# Substitutions in an antibody Fv modelled against a Thermaceae glutaredoxin

The target was a glutaredoxin from Thermaceae, a member of a family of small thiol-disulfide oxidoreductases. The binder was an antibody Fv, numbered here sequentially along each chain. All structures and changes in binding were predicted by computation, and none was measured.

Target sequence: MIRVYGLTGCGPCEVVKLFLKQKNLPFEFLDVQESPEARQKVLEMVGTLTAGVVLEVNGEPIALSGVSIPKLEAWYQEYLRRWRT

Starting design: VH: QVQLVQSGAEVKKPGSSVKVSCKASGGSISTDPLSWVRQAPGQGLEWMGWIFPLIDALNYAQKFQGRVIITADESSNTAYMELNSLKSEDTAVYYCAKLVELPEKKPSPRGTYALAIWGQGTMVTVSS VL: DIVLTQTPLSLPVSLGDQASISCRSSQSLLDSDGNNYLHWYLQKPGQSPKLLIYKVSNRASGVPDRFSGSGSGTDFTLKISRVEAEDLGVYFCSQNRYTTRATFGAGTKLELK

The site on the target comprised a helix and loop around E44–T48, a strand and loop spanning E60–S65, and a helical face from K71 to W83. The Fv met it mainly through heavy-chain CDR-H2 and CDR-H3 and light-chain CDR-L3. Each variant was built on, and compared with, the best design up to that point, termed the reference.

## Light-chain Y98→W

Light-chain Y98, in CDR-L3, hydrogen-bonded to target E44 and lay against E44, M45 and P61. The mutation to tryptophan was predicted to reduce affinity and was not kept. The indole only grazed this patch, and packing on target V46 and G47 was lost nearby. Tyrosine probably suited the position by combining a compact ring with a hydroxyl that reached the carboxylate.

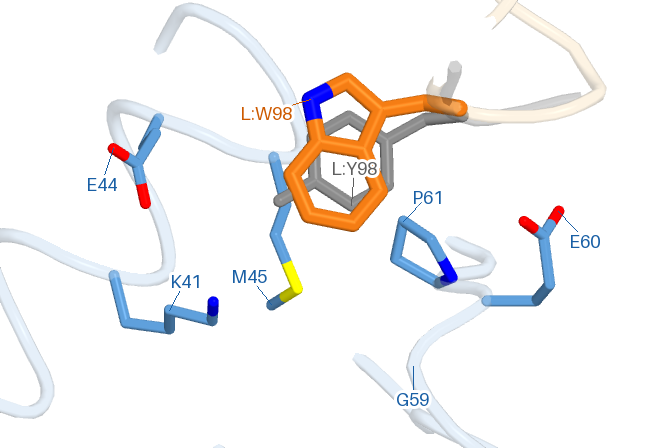
Light-chain Y98→W near target E44, M45 and P61, with the old side chain in gray, the new one in orange and target residues in blue. Throughout, dashed lines are the polar contacts of just the one model drawn; the text goes by what most predictions agree on, which may be fewer bonds.

## Heavy-chain I55→V and P109→S with light-chain T99→D

Heavy-chain I55 rested on target I62, A74 and W75, heavy-chain P109 touched W83, and light-chain T99 hydrogen-bonded to E60 and R82. Swapping in valine, serine and aspartate, respectively, gave a much weaker predicted binder, with no reliable placement on the target. An aspartate beside target E60 might have been repelled, but the three effects could not be separated.

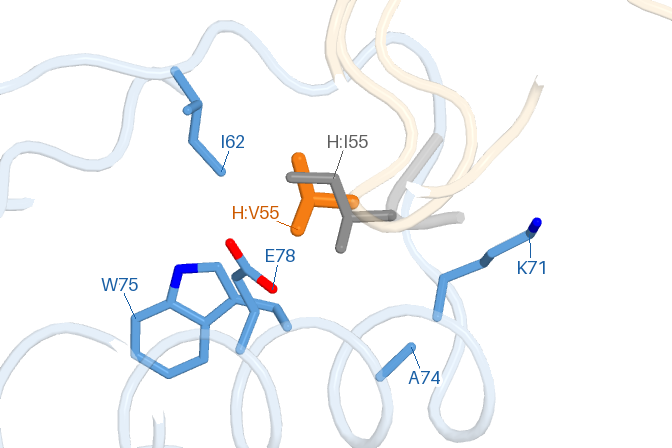
Heavy-chain I55→V, overlaid on the earlier design's pose, near target I62, A74 and W75.

## Light-chain R101→N

Light-chain R101, in CDR-L3, hydrogen-bonded to the backbone of target V46 and packed against V46 and G47. Asparagine was predicted to be detrimental relative to the reference. It made only glancing contact with target E44 and M45, and light-chain T99 lost its bond to target R82. The shorter side chain apparently lacked arginine's reach.

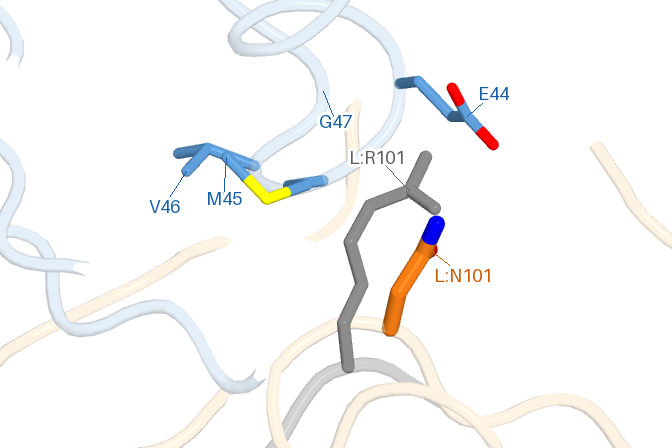
Light-chain R101→N beside target E44, M45, V46 and G47.

## Heavy-chain I55→Y with light-chain Y98→L and R101→Y

These mutations replaced heavy-chain I55, on target I62, A74 and W75, together with light-chain Y98 and R101, which bonded to target E44 and V46. The combination was computed to be strongly affinity-reducing. No dependable complex emerged, perhaps because two hydrogen-bonding side chains were exchanged while bulk was added elsewhere.

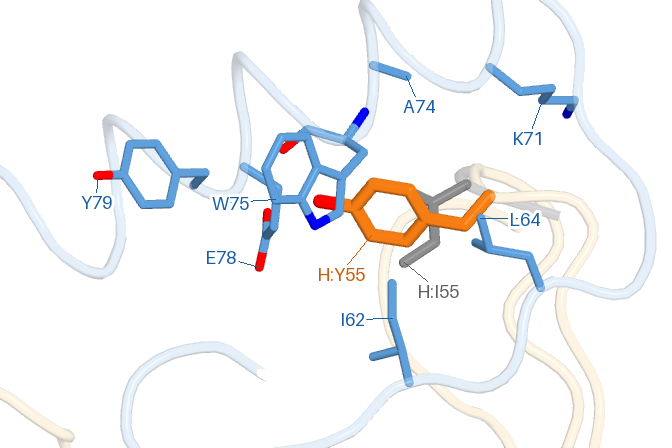
Heavy-chain I55→Y, overlaid on the earlier design's pose, among target I62, A74, W75 and E78.

## Heavy-chain N59→K

Heavy-chain N59, in CDR-H2, touched target V46 and hydrogen-bonded to its backbone. Introducing lysine was expected to leave a far weaker binder. Its orientation on the target was uncertain, so no new contacts could be assigned. A long, charged side chain was presumably a poor substitute for a short amide so close to the target backbone.

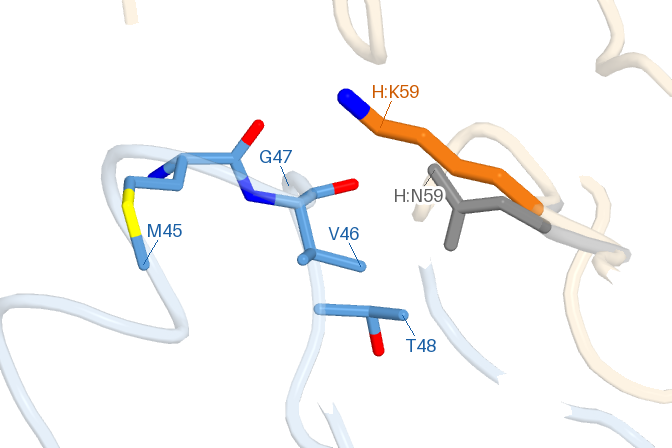
Heavy-chain N59→K, overlaid on the earlier design's pose, beside target V46, G47 and T48.

## Heavy-chain I55→Q

Here heavy-chain I55, the CDR-H2 contact with target I62, A74 and W75, was changed alone. Glutamine was predicted to be highly detrimental to binding, and the Fv adopted no well-defined position. Burying a polar amide against three nonpolar residues would probably have cost hydration without supplying hydrogen-bond partners.

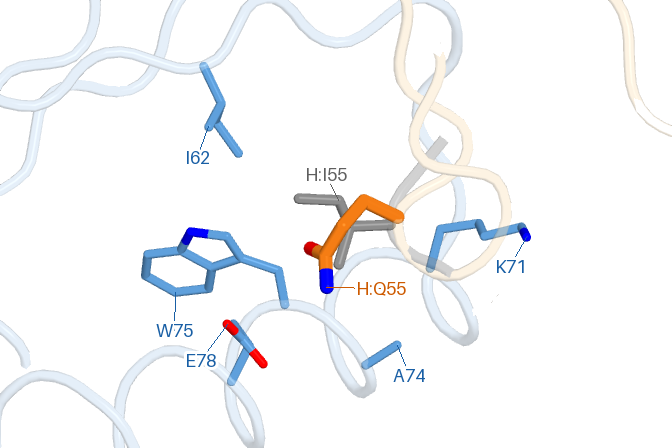
Heavy-chain I55→Q, overlaid on the earlier design's pose, facing target I62, A74 and W75.

## Heavy-chain A116→D with light-chain T100→S

Neither heavy-chain A116 in CDR-H3 nor light-chain T100 in CDR-L3 contacted the target consistently. Their joint replacement by aspartate and serine was predicted to enhance affinity, and this variant became the reference.

Heavy-chain D116 made no steady contact, and light-chain S100 only brushed target M45 and P61. Heavy-chain Y113 gained a hydrogen bond to target R82, while light-chain T99 lost its own and packed against E60. The benefit may have come from an adjustment of the loops, but could not be assigned to either mutation.

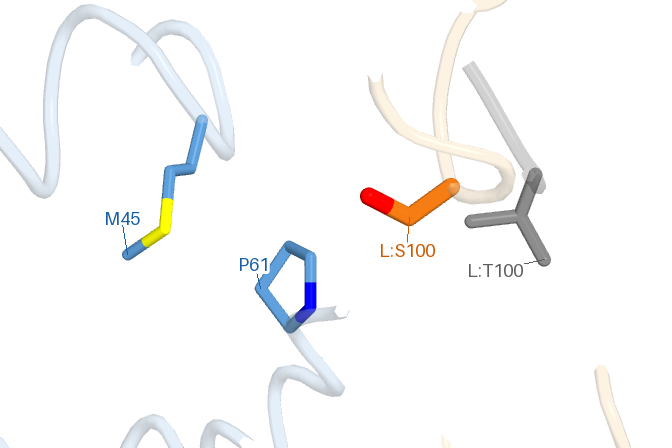
Light-chain T100→S near target M45 and P61.

## Light-chain R101→Y

In the new reference, light-chain R101 hydrogen-bonded to the backbone of target L43 and E44 and lay against V46. Swapping in tyrosine produced a far weaker modelled binder. The ring retained only marginal contact with target M45. As with asparagine, the likely deficit was a long, flexible donor able to reach backbone carbonyls at the end of the helix.

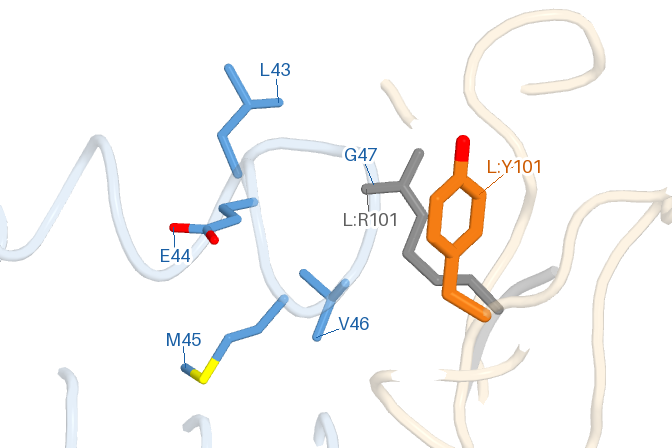
Light-chain R101→Y beside target L43, E44, M45 and V46.

## Heavy-chain D56→G and L58→N

Heavy-chain D56 bonded to target S65 through both backbone and side chain, and touched K71. Heavy-chain L58 paired with the backbone of target A63 and packed on S65. Glycine and asparagine at these positions were together predicted to be detrimental.

The glycine kept the backbone bonds but lost the side-chain contacts, and the asparagine no longer paired with target A63. The side chains therefore seemed to support the pairing of CDR-H2 with the target strand, although their separate roles were unresolved.

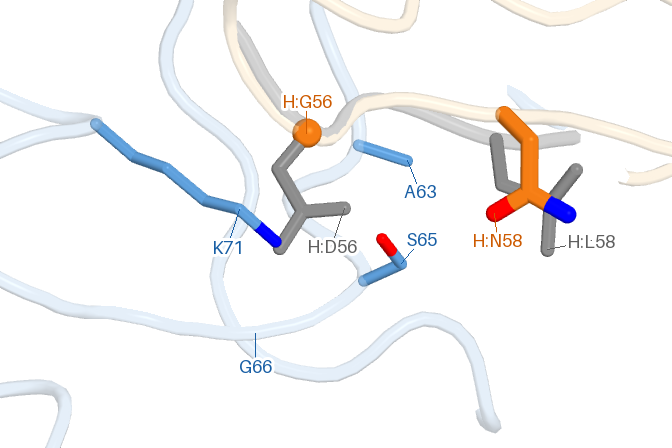
Heavy-chain D56→G and L58→N along target A63, S65 and K71.

## Heavy-chain D56→S and L58→V

The same heavy-chain pair, lying along target A63, S65 and K71, was next changed to serine and valine. The prediction was a large loss of affinity, with no trustworthy binding geometry. Lost charge or altered packing could have contributed, but the contacts did not explain why this pair fared worse than the previous one.

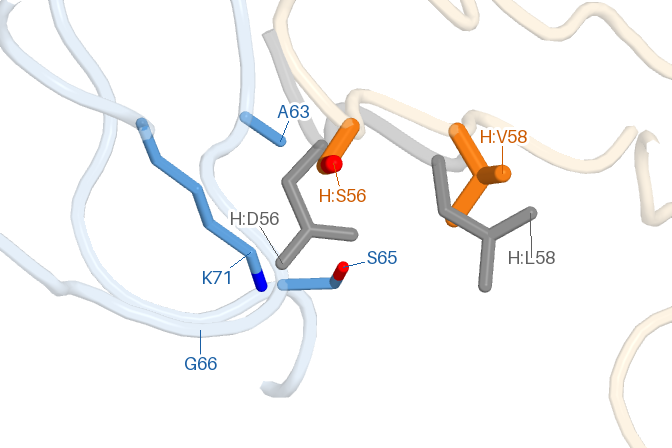
Heavy-chain D56→S and L58→V near target A63, S65 and K71.

## Heavy-chain Y113→H with light-chain Y98→D and R101→L

Heavy-chain Y113 packed against and bonded to target R82, while light-chain Y98 and R101 engaged the target between L43 and V46. Substituting histidine, aspartate and leucine was predicted to leave a much poorer binder, which could not be placed with confidence. Plausibly, the aspartate was repelled by target E44 and the leucine forfeited backbone bonds, though neither effect was isolated.

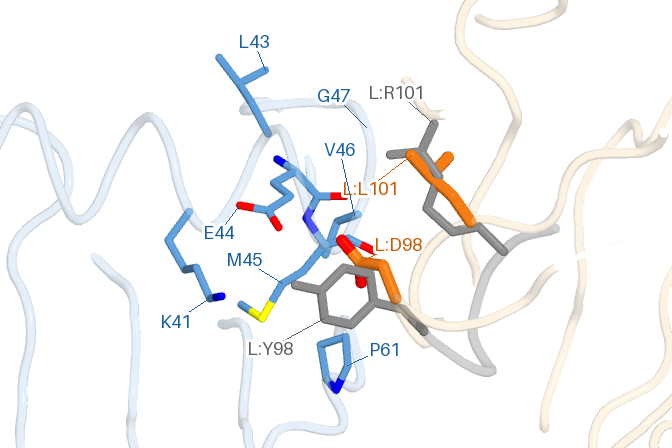
Light-chain Y98→D and R101→L, overlaid on the earlier design's pose, near target L43, E44, M45 and V46.

## Heavy-chain L54→A

Heavy-chain L54, in CDR-H2, rested on target A74. Relative to the reference, alanine was expected to impair binding. It scarcely reached A74, and three backbone bonds from CDR-H2 to target K71, S65 and A63 disappeared, although heavy-chain D56 gained a salt bridge with K71. Leucine may thus have helped to seat the whole loop.

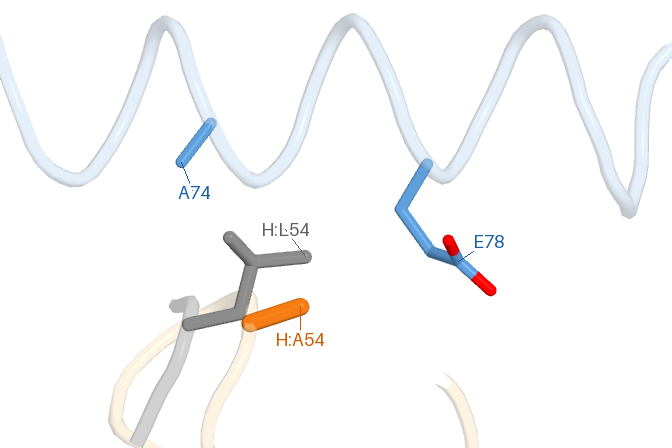
Heavy-chain L54→A opposite target A74 and E78.

## Heavy-chain R110→I

Heavy-chain R110, in CDR-H3, formed a salt bridge with target E60 and a backbone hydrogen bond to R82. Isoleucine was computed to reduce affinity sharply. The backbone bond survived, but contact with E60 vanished, and heavy-chain F52 and Y113 lost interactions with target E78 and R82. The charge pair probably anchored this side of the interface.

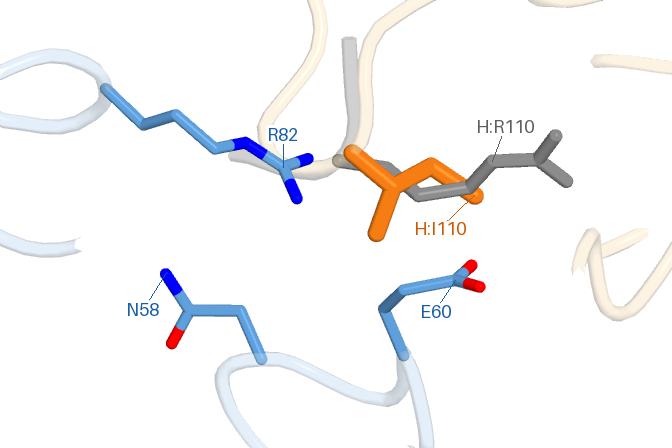
Heavy-chain R110→I near target N58, E60 and R82.

## Heavy-chain F52→W

Heavy-chain F52, in CDR-H2, packed against target E78. Swapping in tryptophan gave a stronger predicted binder, which became the reference. The indole kept that contact, while heavy-chain D56 exchanged its side-chain bond to target S65 for a salt bridge with K71. The larger ring may have covered the surface more fully, although the contacts alone did not establish this.

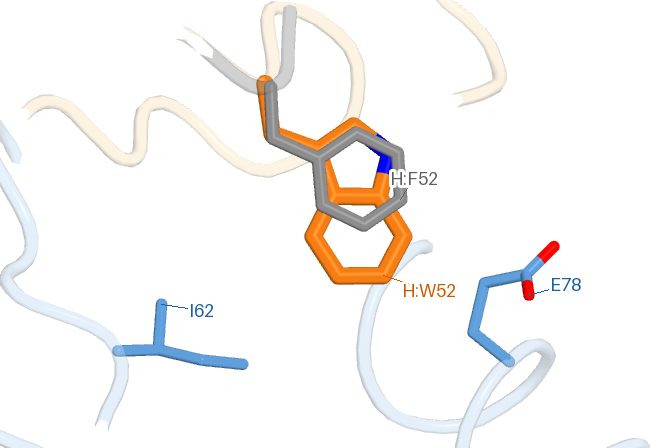
Heavy-chain F52→W beside target I62 and E78.

## Heavy-chain L34→I, I55→V and T112→V

Heavy-chain L34 in CDR-H1 and T112 in CDR-H3 had no persistent target contacts, whereas I55 touched target I62, A74 and W75. Changing L34 to isoleucine and the other two to valine was predicted to benefit binding, and all three mutations were carried forward.

Heavy-chain V55 packed only on target W75, but heavy-chain A57 now met I62, and light-chain S100 bonded to the backbone of M45. No single mutation could be credited. Valine was evidently tolerated here, suggesting that the earlier loss involving I55→V arose from its companion mutations or the different background.

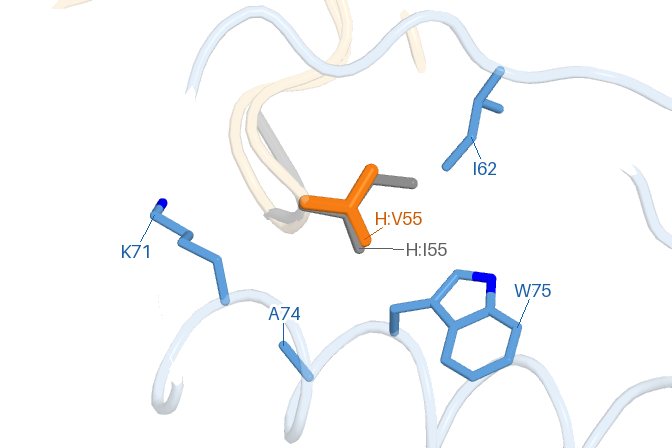
Heavy-chain I55→V among target I62, K71, A74 and W75.

## Heavy-chain V55→Y

Heavy-chain V55, resting on target W75, was replaced by tyrosine. This mutation was modelled as strongly affinity-reducing. The ring touched target I62, A74, W75 and E78, but heavy-chain W52 lost E78 and A57 lost I62. Its broader contact seemed to come at the cost of crowding its neighbours.

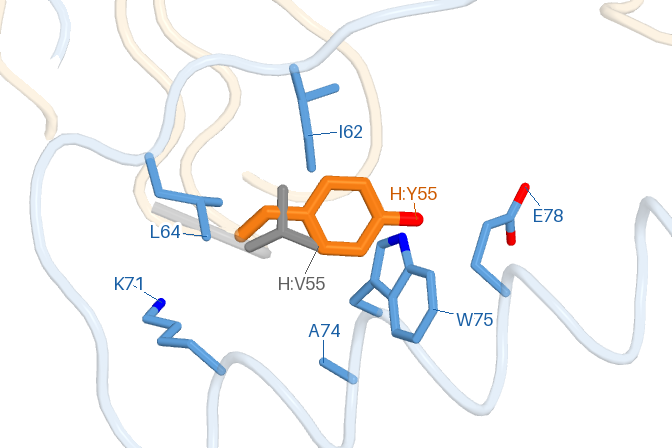
Heavy-chain V55→Y among target I62, A74, W75 and E78.

## Heavy-chain N59→I

Heavy-chain N59 still hydrogen-bonded to the backbone of target V46. Exchanging it for isoleucine was predicted to weaken the binder. Isoleucine packed on target V46 and A63 but could not form that bond, and heavy-chain D56 and light-chain S100 lost their links to target K71 and M45. Together with the lysine result, this suggested a preference for a small, neutral polar group.

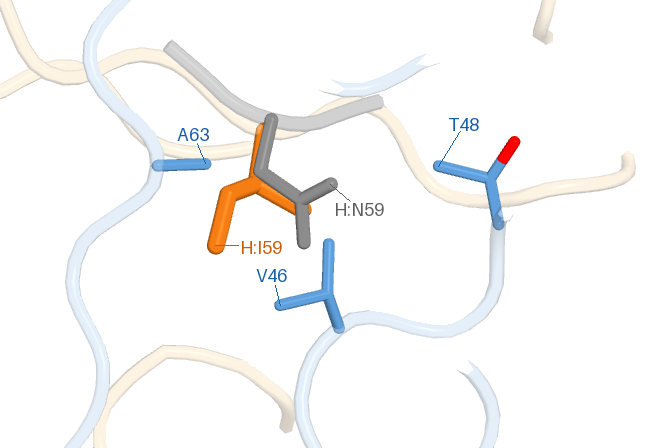
Heavy-chain N59→I near target V46, T48 and A63.

## Heavy-chain L54→I and V55→I

Heavy-chain L54 now lay on target A74 and E78, and V55 on W75. Isoleucine at both positions was expected to be severely detrimental. Heavy-chain I55 regained target I62 and A74, but I54 made only slight contact, and the salt bridge from heavy-chain E74 to target K71 was lost. Because earlier references had accommodated I55, branching close to the backbone at position 54 was the likelier cause, although it was not tested alone.

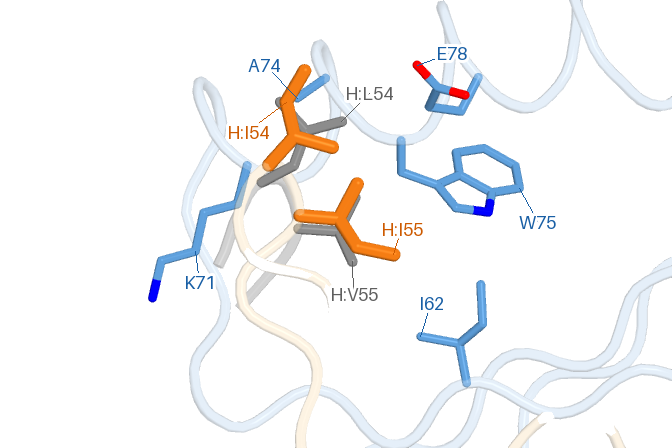
Heavy-chain L54→I and V55→I against target I62, A74, W75 and E78.

## The resulting design and the preferences of the site

The best design carried heavy-chain L34→I, F52→W, I55→V, T112→V and A116→D, with light-chain T100→S. It was predicted to bind far better than the starting Fv, through a confidently modelled interface.

Final design: VH: QVQLVQSGAEVKKPGSSVKVSCKASGGSISTDPISWVRQAPGQGLEWMGWIWPLVDALNYAQKFQGRVIITADESSNTAYMELNSLKSEDTAVYYCAKLVELPEKKPSPRGVYALDIWGQGTMVTVSS VL: DIVLTQTPLSLPVSLGDQASISCRSSQSLLDSDGNNYLHWYLQKPGQSPKLLIYKVSNRASGVPDRFSGSGSGTDFTLKISRVEAEDLGVYFCSQNRYTSRATFGAGTKLELK

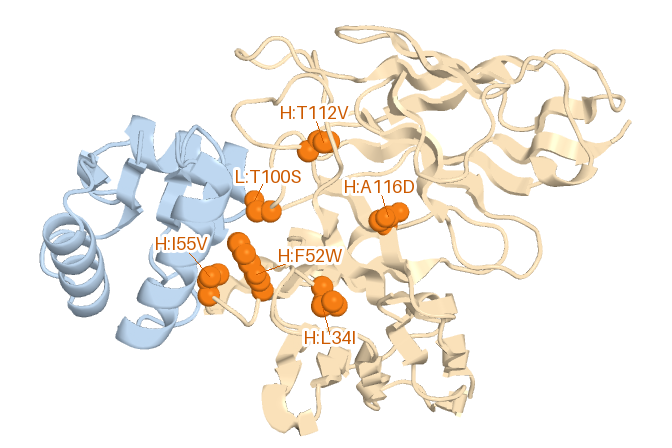
The whole final complex, with the target in pale blue, the binder in pale orange and side chains differing from the start as orange spheres.

The predictions favored a CDR-H2 loop paired with the backbone of target A63 and S65 and fitted closely to the adjacent helix. On the heavy chain, this meant tryptophan at 52 against target I62 and E78, leucine at 54 over A74, and a compact aliphatic residue at 55 on W75. Heavy-chain D56 and L58 were best retained as a pair, with the aspartate facing target K71.

Around this core, the predictions favored specific polar partners: heavy-chain N59 for the backbone of target V46, heavy-chain R110 for E60, light-chain Y98 for E44, and light-chain R101 for the backbone of L43 and E44. Heavy-chain Y113 and light-chain T99 also bonded to target R82 and E60, respectively, but were never varied alone. The predictions disfavored a polar or aromatic residue at heavy-chain 55, truncation at heavy-chain 54, and the exchange of these hydrogen bonds and salt bridges for bulk or nonpolar contact.